# Mutations in a minibinder against a DUF1653 protein

The target is a DUF1653 domain-containing protein from Burkholderiales. Its site comprises an exposed strand, a nearby helix and the surrounding loops.

Target sequence: MMASRSPEDAMQPTPARRYRHYKGGEYEWLCEATYEPDPTVRMTVYRAAANGTVWVRPSAMFHEMVEVDGRQVPRFAPID

Starting 69-residue binder: SIRIFRDKNGNIVVESDKGNRAVVERVKDEPERPVLVATVTKVDGTEIKVVMPPEDEALLIAILANLLQ

Co-folded model of the target and the binder:
Amino acid sequence: MMASRSPEDAMQPTPARRYRHYKGGEYEWLCEATYEPDPTVRMTVYRAAANGTVWVRPSAMFHEMVEVDGRQVPRFAPID
Amino acid sequence: SIRIFRDKNGNIVVESDKGNRAVVERVKDEPERPVLVATVTKVDGTEIKVVMPPEDEALLIAILANLLQ
Repeated sequence: MMASRSPEDAMQPTPARRYRHYKGGEYEWLCEATYEPDPTVRMTVYRAAANGTVWVRPSAMFHEMVEVDGRQVPRFAPID
Repeated sequence: SIRIFRDKNGNIVVESDKGNRAVVERVKDEPERPVLVATVTKVDGTEIKVVMPPEDEALLIAILANLLQ
């Protein structure tokens, strides 16, 4: 039986599980894995909502800001 | 075993004798960053796309060769 909820538990957000690519596509974040040949690199695994294709890229590239029309926007922005 | 060759479009192909296959393409990851995209197609129909910087081509090929064995 779990103990009563504490304020810290209520304040710990679950990492975002859905993202919108700056071009409009929606993706589901699946997991993050360590890149074994260089363990300082993390890889993000995600799935396209439109067709179910699974994608993998370095987490730094997944979370980076990109310039679109003179504005800095996230490549993938959280949507939940 | 693993076969590595270029297809008619110049893309690098990594292919196992188990029927798993990856095709590595050089594309732009908008806006304006060149990347490698490896499309892995497994025998069970699974399709996975791996995005890597272009400087990691040899490493990506090595990873795919090990993954697809």

Initially, the binder's fifth strand pairs with the backbone of target Val54 and Val56. A binder loop reaches target Tyr22 and Arg75, and the binder's helix rests against target Tyr35. All structures and binding effects here are computed and would need confirming by experiment. Each design is compared with the baseline, the best design up to that point.

## E47H and K49R

In the binder's fifth strand, Glu47 grazes target Thr53 and Val54, while Lys49 lies against target Thr53 and Trp55 and contributes to the backbone pairing. The prediction for E47H with K49R is reduced binding. No reliable pose emerges, and this design cannot separate the two effects. Neither mutation is kept.

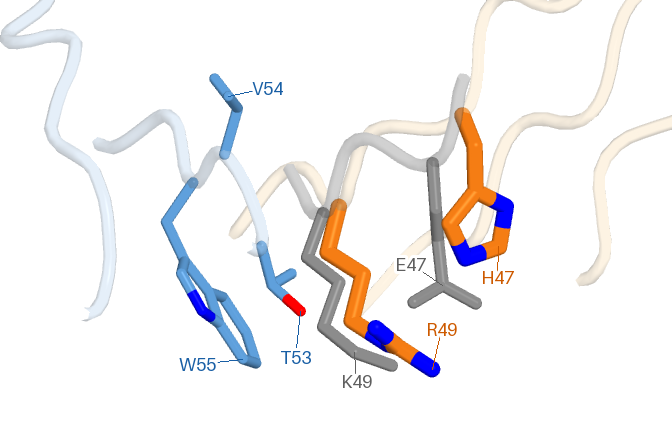
K49R and E47H near target Thr53, Val54 and Trp55, with old side chains gray, new ones orange and target residues blue. Here and below, any dashes link polar atoms that lie close in one sampled model; the description keeps to bonds found in a majority of the models.

## P31F

Binder Pro31 sits in the loop, against target Tyr22 and Val66. For P31F, the model expects binding to fall. The variant cannot be placed confidently, perhaps because the loop needs proline's rigidity or small size. Proline stays.

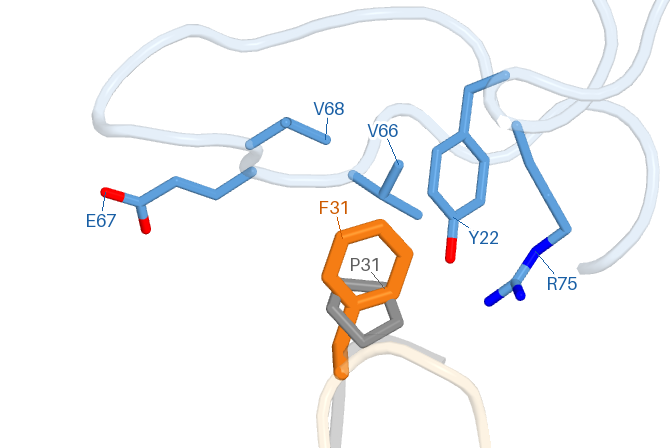
P31F with target Tyr22, Val66 and Arg75.

## K49R

This design changes only binder Lys49, which lies along target Thr53 and Trp55. For binding, K49R is predicted to be detrimental. Its pose is uncertain, though the broad guanidinium group may fit less well than a slender lysine. The baseline is unchanged.

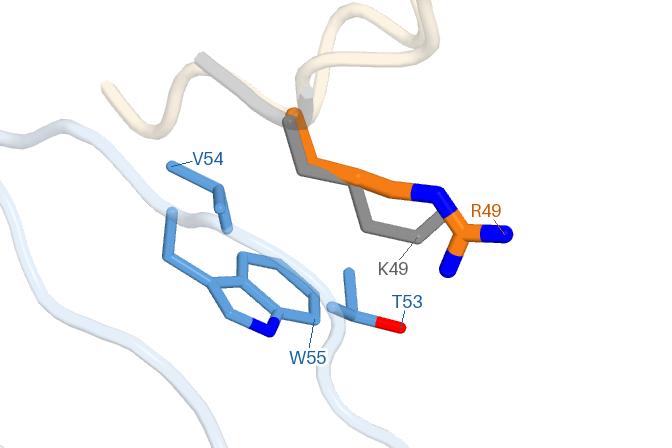
K49R with target Thr53, Val54 and Trp55.

## D29F

Asp29, in the binder's loop, forms salt bridges with target Arg57 and Arg75. Under D29F, the interface is expected to weaken. There is no dependable structure, but phenylalanine cannot pair with these positive charges, a plausible cost. The mutation is dropped.

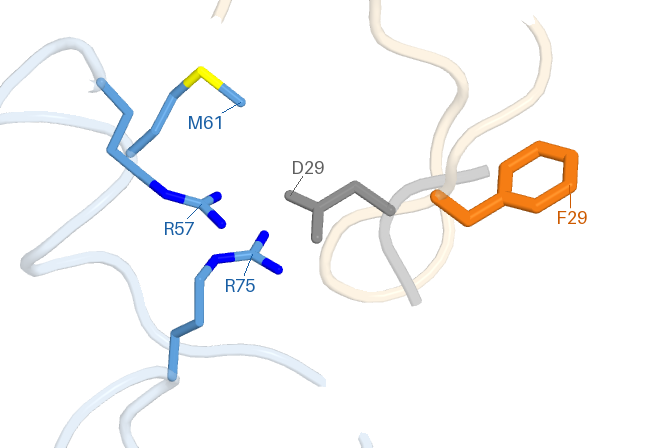
D29F laid onto the earlier design's pose, with target Arg57, Met61 and Arg75.

## E47W

Binder Glu47 makes only glancing contact with target Thr53 and Val54. The E47W variant is predicted to perform worse than the baseline. Without a trustworthy pose, the contacts offer no explanation. Glutamate stays.

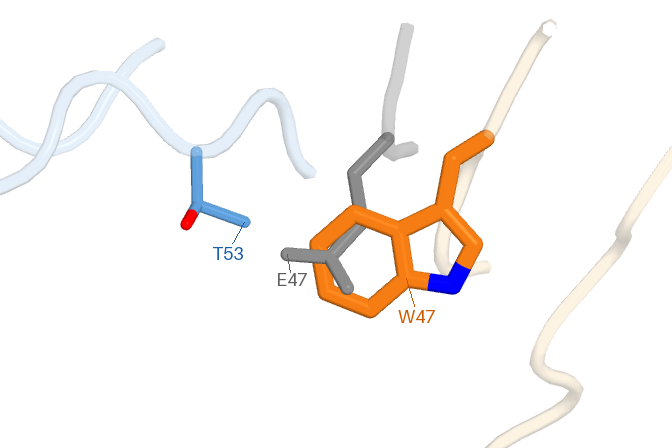
E47W beside target Thr53.

## K49Y and L59E

Binder Lys49 meets target Thr53 and Trp55, while Leu59, in the binder's helix, touches target Tyr35. Together, K49Y and L59E reduce predicted binding. The binding mode is unresolved: a bulky ring on the strand, a charge replacing a hydrophobic contact, or both could be responsible. Neither is kept.

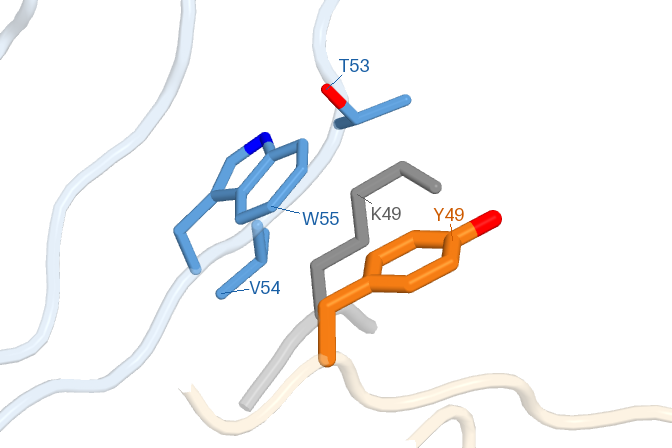
K49Y with target Thr53, Val54 and Trp55.

## D29E and A62S

Binder Asp29 pairs with target Arg57 and Arg75, whereas Ala62, in the binder's helix, has no stable target contact. For D29E with A62S, the model expects binding to rise. Glu29 keeps both salt bridges, and Ser62 gains no lasting contact. The longer acid may reach the arginines more comfortably, but neither mutation is tested alone. Both enter the baseline.

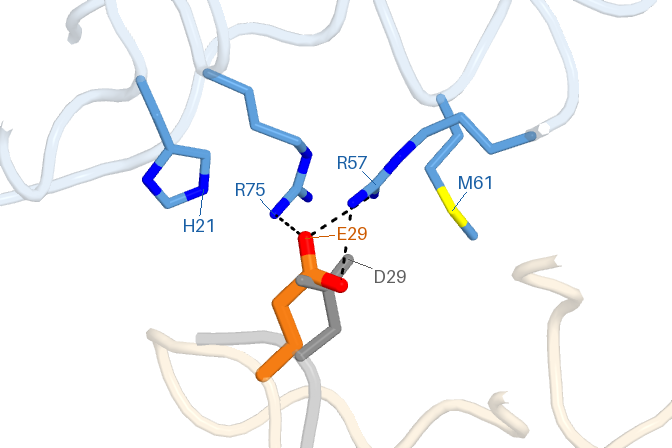
D29E with target His21, Arg57, Met61 and Arg75.

## N66Y

Asn66, near the end of the binder's helix, has no consistent partner on the target. For predicted binding, N66Y is highly beneficial. Tyr66 lies against target Tyr35 and Pro37 and hydrogen-bonds to target Glu36. Binder Val50 and Leu59 also gain contacts with target Val56 and Val41, respectively. Tyrosine probably suits this loop because it offers both a ring for packing and a polar group. It is carried forward.

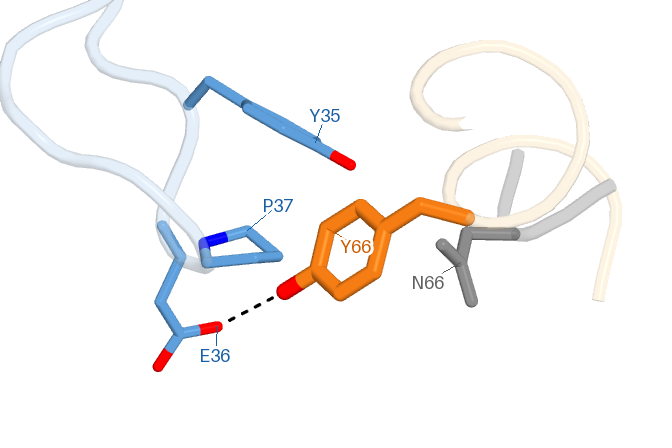
N66Y with target Tyr35, Glu36 and Pro37.

## R33K

Arg33, in the binder's loop, forms a salt bridge with target Glu64 but sits near the like charge of target Arg75. Under R33K, the modelled interface becomes neither stronger nor weaker. Lys33 holds no steady contact, so lost attraction and relieved repulsion may cancel. The baseline stands.

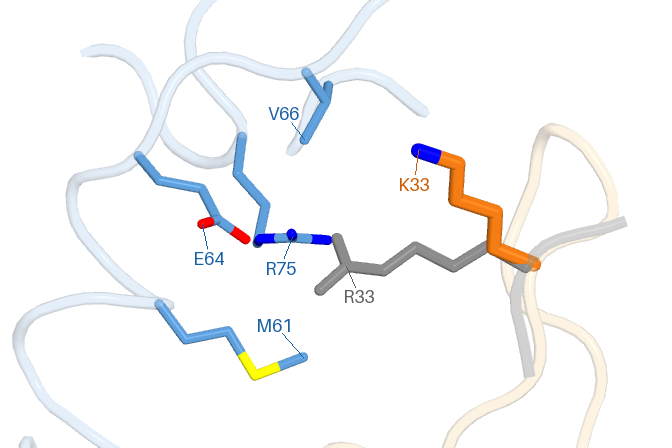
R33K with target Met61, Glu64, Val66 and Arg75.

## E30R and I63A

Binder Glu30 touches and hydrogen-bonds to target Tyr22, and Ile63, in the binder's helix, rests on target Tyr35. The variant with E30R and I63A is predicted to perform far worse than the baseline.

Arg30 keeps the packing but lacks the hydrogen bond. Ala63 touches target Tyr35 and Pro37, and binder Met52 now reaches that tyrosine too. However, binder Tyr66 loses its packing with target Tyr35 and its hydrogen bond to target Glu36, and binder Leu59 leaves target Val41. This suggests a shifted helix, although either mutation could cause the decline. Both are discarded.

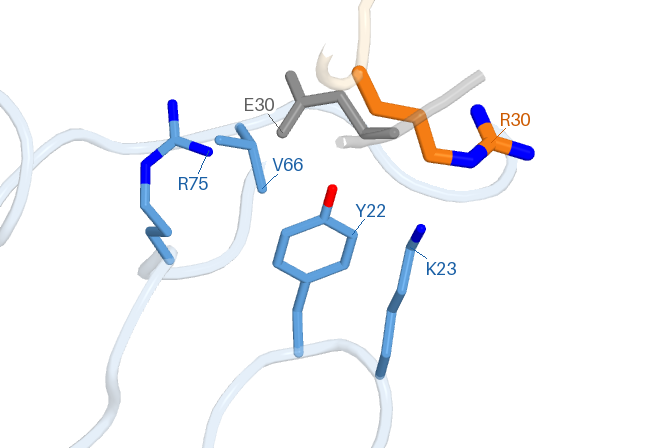
E30R with target Tyr22, Lys23, Val66 and Arg75.

## E47L

Binder Glu47 now just brushes target Val54. The prediction for E47L is essentially unchanged binding. Leucine makes the same marginal contact, probably too little for its hydrophobicity to matter. It is not adopted.

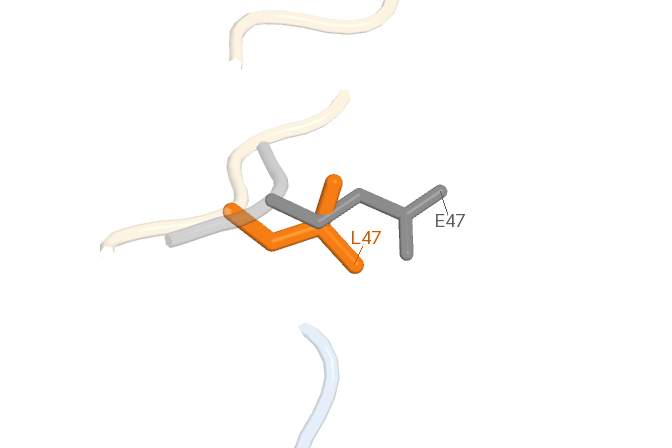
E47L, with no target residue close enough to draw.

## R33A

Binder Arg33 still pairs with target Glu64 while lying close to target Arg75. For R33A, the model expects binding to rise. Ala33 has no stable contact, but neighboring binder Glu32 gains a hydrogen bond to target Tyr22 and packs against target Tyr22 and Val66. Since lysine brings no gain, removing the long, positive side chain altogether may be what lets the loop settle. R33A joins the baseline.

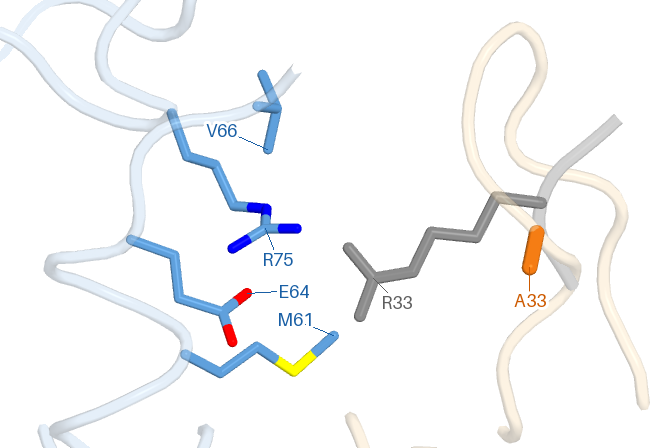
R33A with target Met61, Glu64, Val66 and Arg75.

## V35I

Val35, in the binder's fourth strand, lightly touches target Met61. As far as predicted binding goes, V35I is neutral. Isoleucine is similarly peripheral. Binder Glu29 gains a salt bridge with target Lys23, while binder Lys49 loses contact with target Thr53, changes that may offset each other. Valine stays.

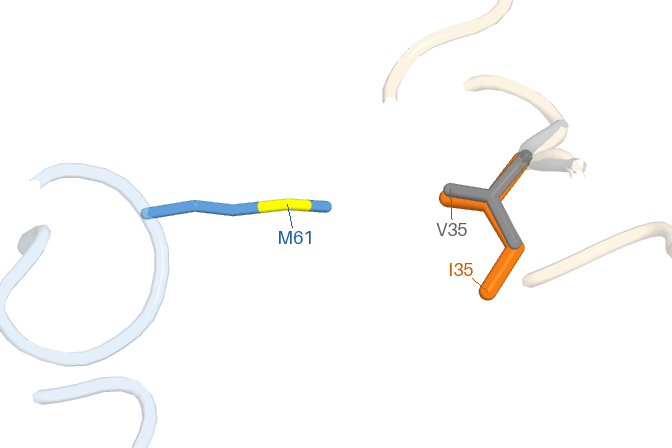
V35I beside target Met61.

## K42F

Binder Lys42, also in the fourth strand, makes no persistent contact with the target. Under K42F, the interface is predicted to strengthen. Phe42 makes none either, so the contacts do not explain the gain. The mutation is carried forward.

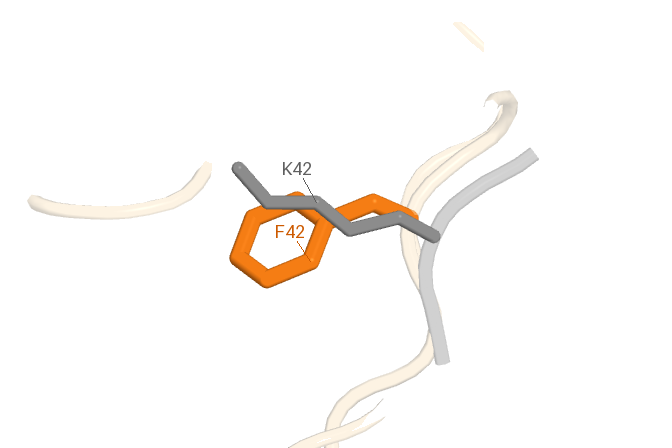
K42F, with no target residue near enough to show.

## E32W

Binder Glu32 hydrogen-bonds to target Tyr22, lies against target Tyr22 and Val66, and forms a salt bridge with target Arg75. The E32W variant is expected to perform worse than the baseline. Trp32 maintains none of these contacts, and binder Glu30 loses its backbone hydrogen bond to target Lys23. The acid apparently helps anchor the loop, and it is retained.

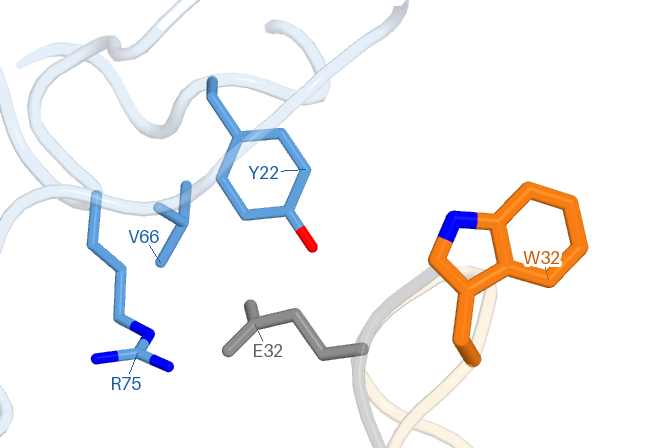
E32W with target Tyr22, Val66 and Arg75.

## M52A

Met52, in the binder's fifth strand, sits against target Pro58. The prediction for M52A is sharply reduced binding. No convincing pose remains, possibly because alanine removes hydrophobic bulk that supports the interface or the binder's fold. Methionine stays.

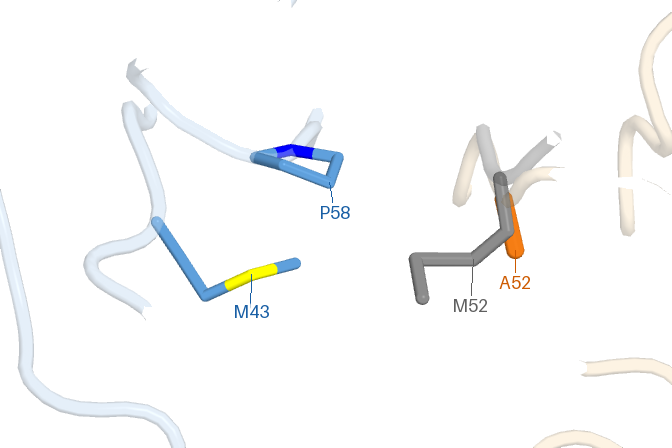
M52A with target Met43 and Pro58.

## E29Y and V51L

Binder Glu29 now makes a salt bridge and a backbone hydrogen bond with target Lys23. Binder Val51 nestles against target Trp55, Arg57 and Met61 and pairs with the backbone of target Val56. For E29Y with V51L, the model expects binding to fall steeply.

Tyr29 only skims target Lys23. Leu51 loses target Trp55 while keeping its other partners, and binder Glu32 leaves target Val66. Lost charge pairing and a poorer fit on the strand are both plausible, but their shares cannot be separated. Neither mutation is kept.

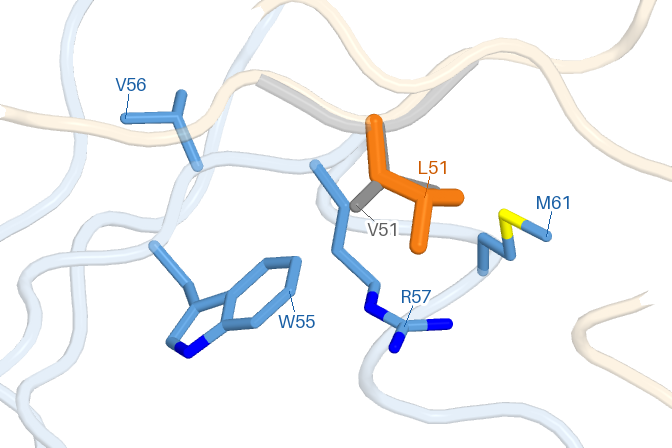
V51L with target Trp55, Val56, Arg57 and Met61.

## What the predictions favor

The best design carries D29E, R33A, K42F, A62S and N66Y. It has a confidently modelled interface and is predicted to bind far better than the start.

Final sequence: SIRIFRDKNGNIVVESDKGNRAVVERVKEEPEAPVLVATVTFVDGTEIKVVMPPEDEALLISILAYLLQ

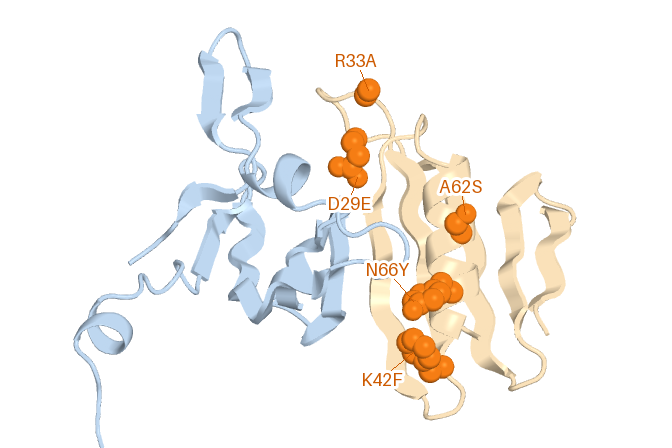
The final complex, with the target pale blue, the binder pale orange and side chains that differ from the start as orange spheres.

The predictions favor a binder strand paired with target Val54 and Val56, carrying a slender lysine at 49, a compact valine at 51 and a substantial hydrophobic residue, methionine, at 52. On the binder's helix, they favor tyrosine at 66 against target Tyr35, Glu36 and Pro37, supported by nonpolar Leu59 and Ile63. In the binder's loop, they favor acids at 29 and 32 facing target Lys23 and Arg75, proline at 31 against target Tyr22, and a small, uncharged residue at 33. Binder Phe42 is also favored, for unclear reasons.

The predictions argue against aromatic residues at binder positions 29, 31 and 32, tryptophan at 47, arginine at 49 and alanine at 52. The evidence for preserving binder Glu30, Val51, Leu59 and Ile63 is less direct, because each is changed only alongside another mutation.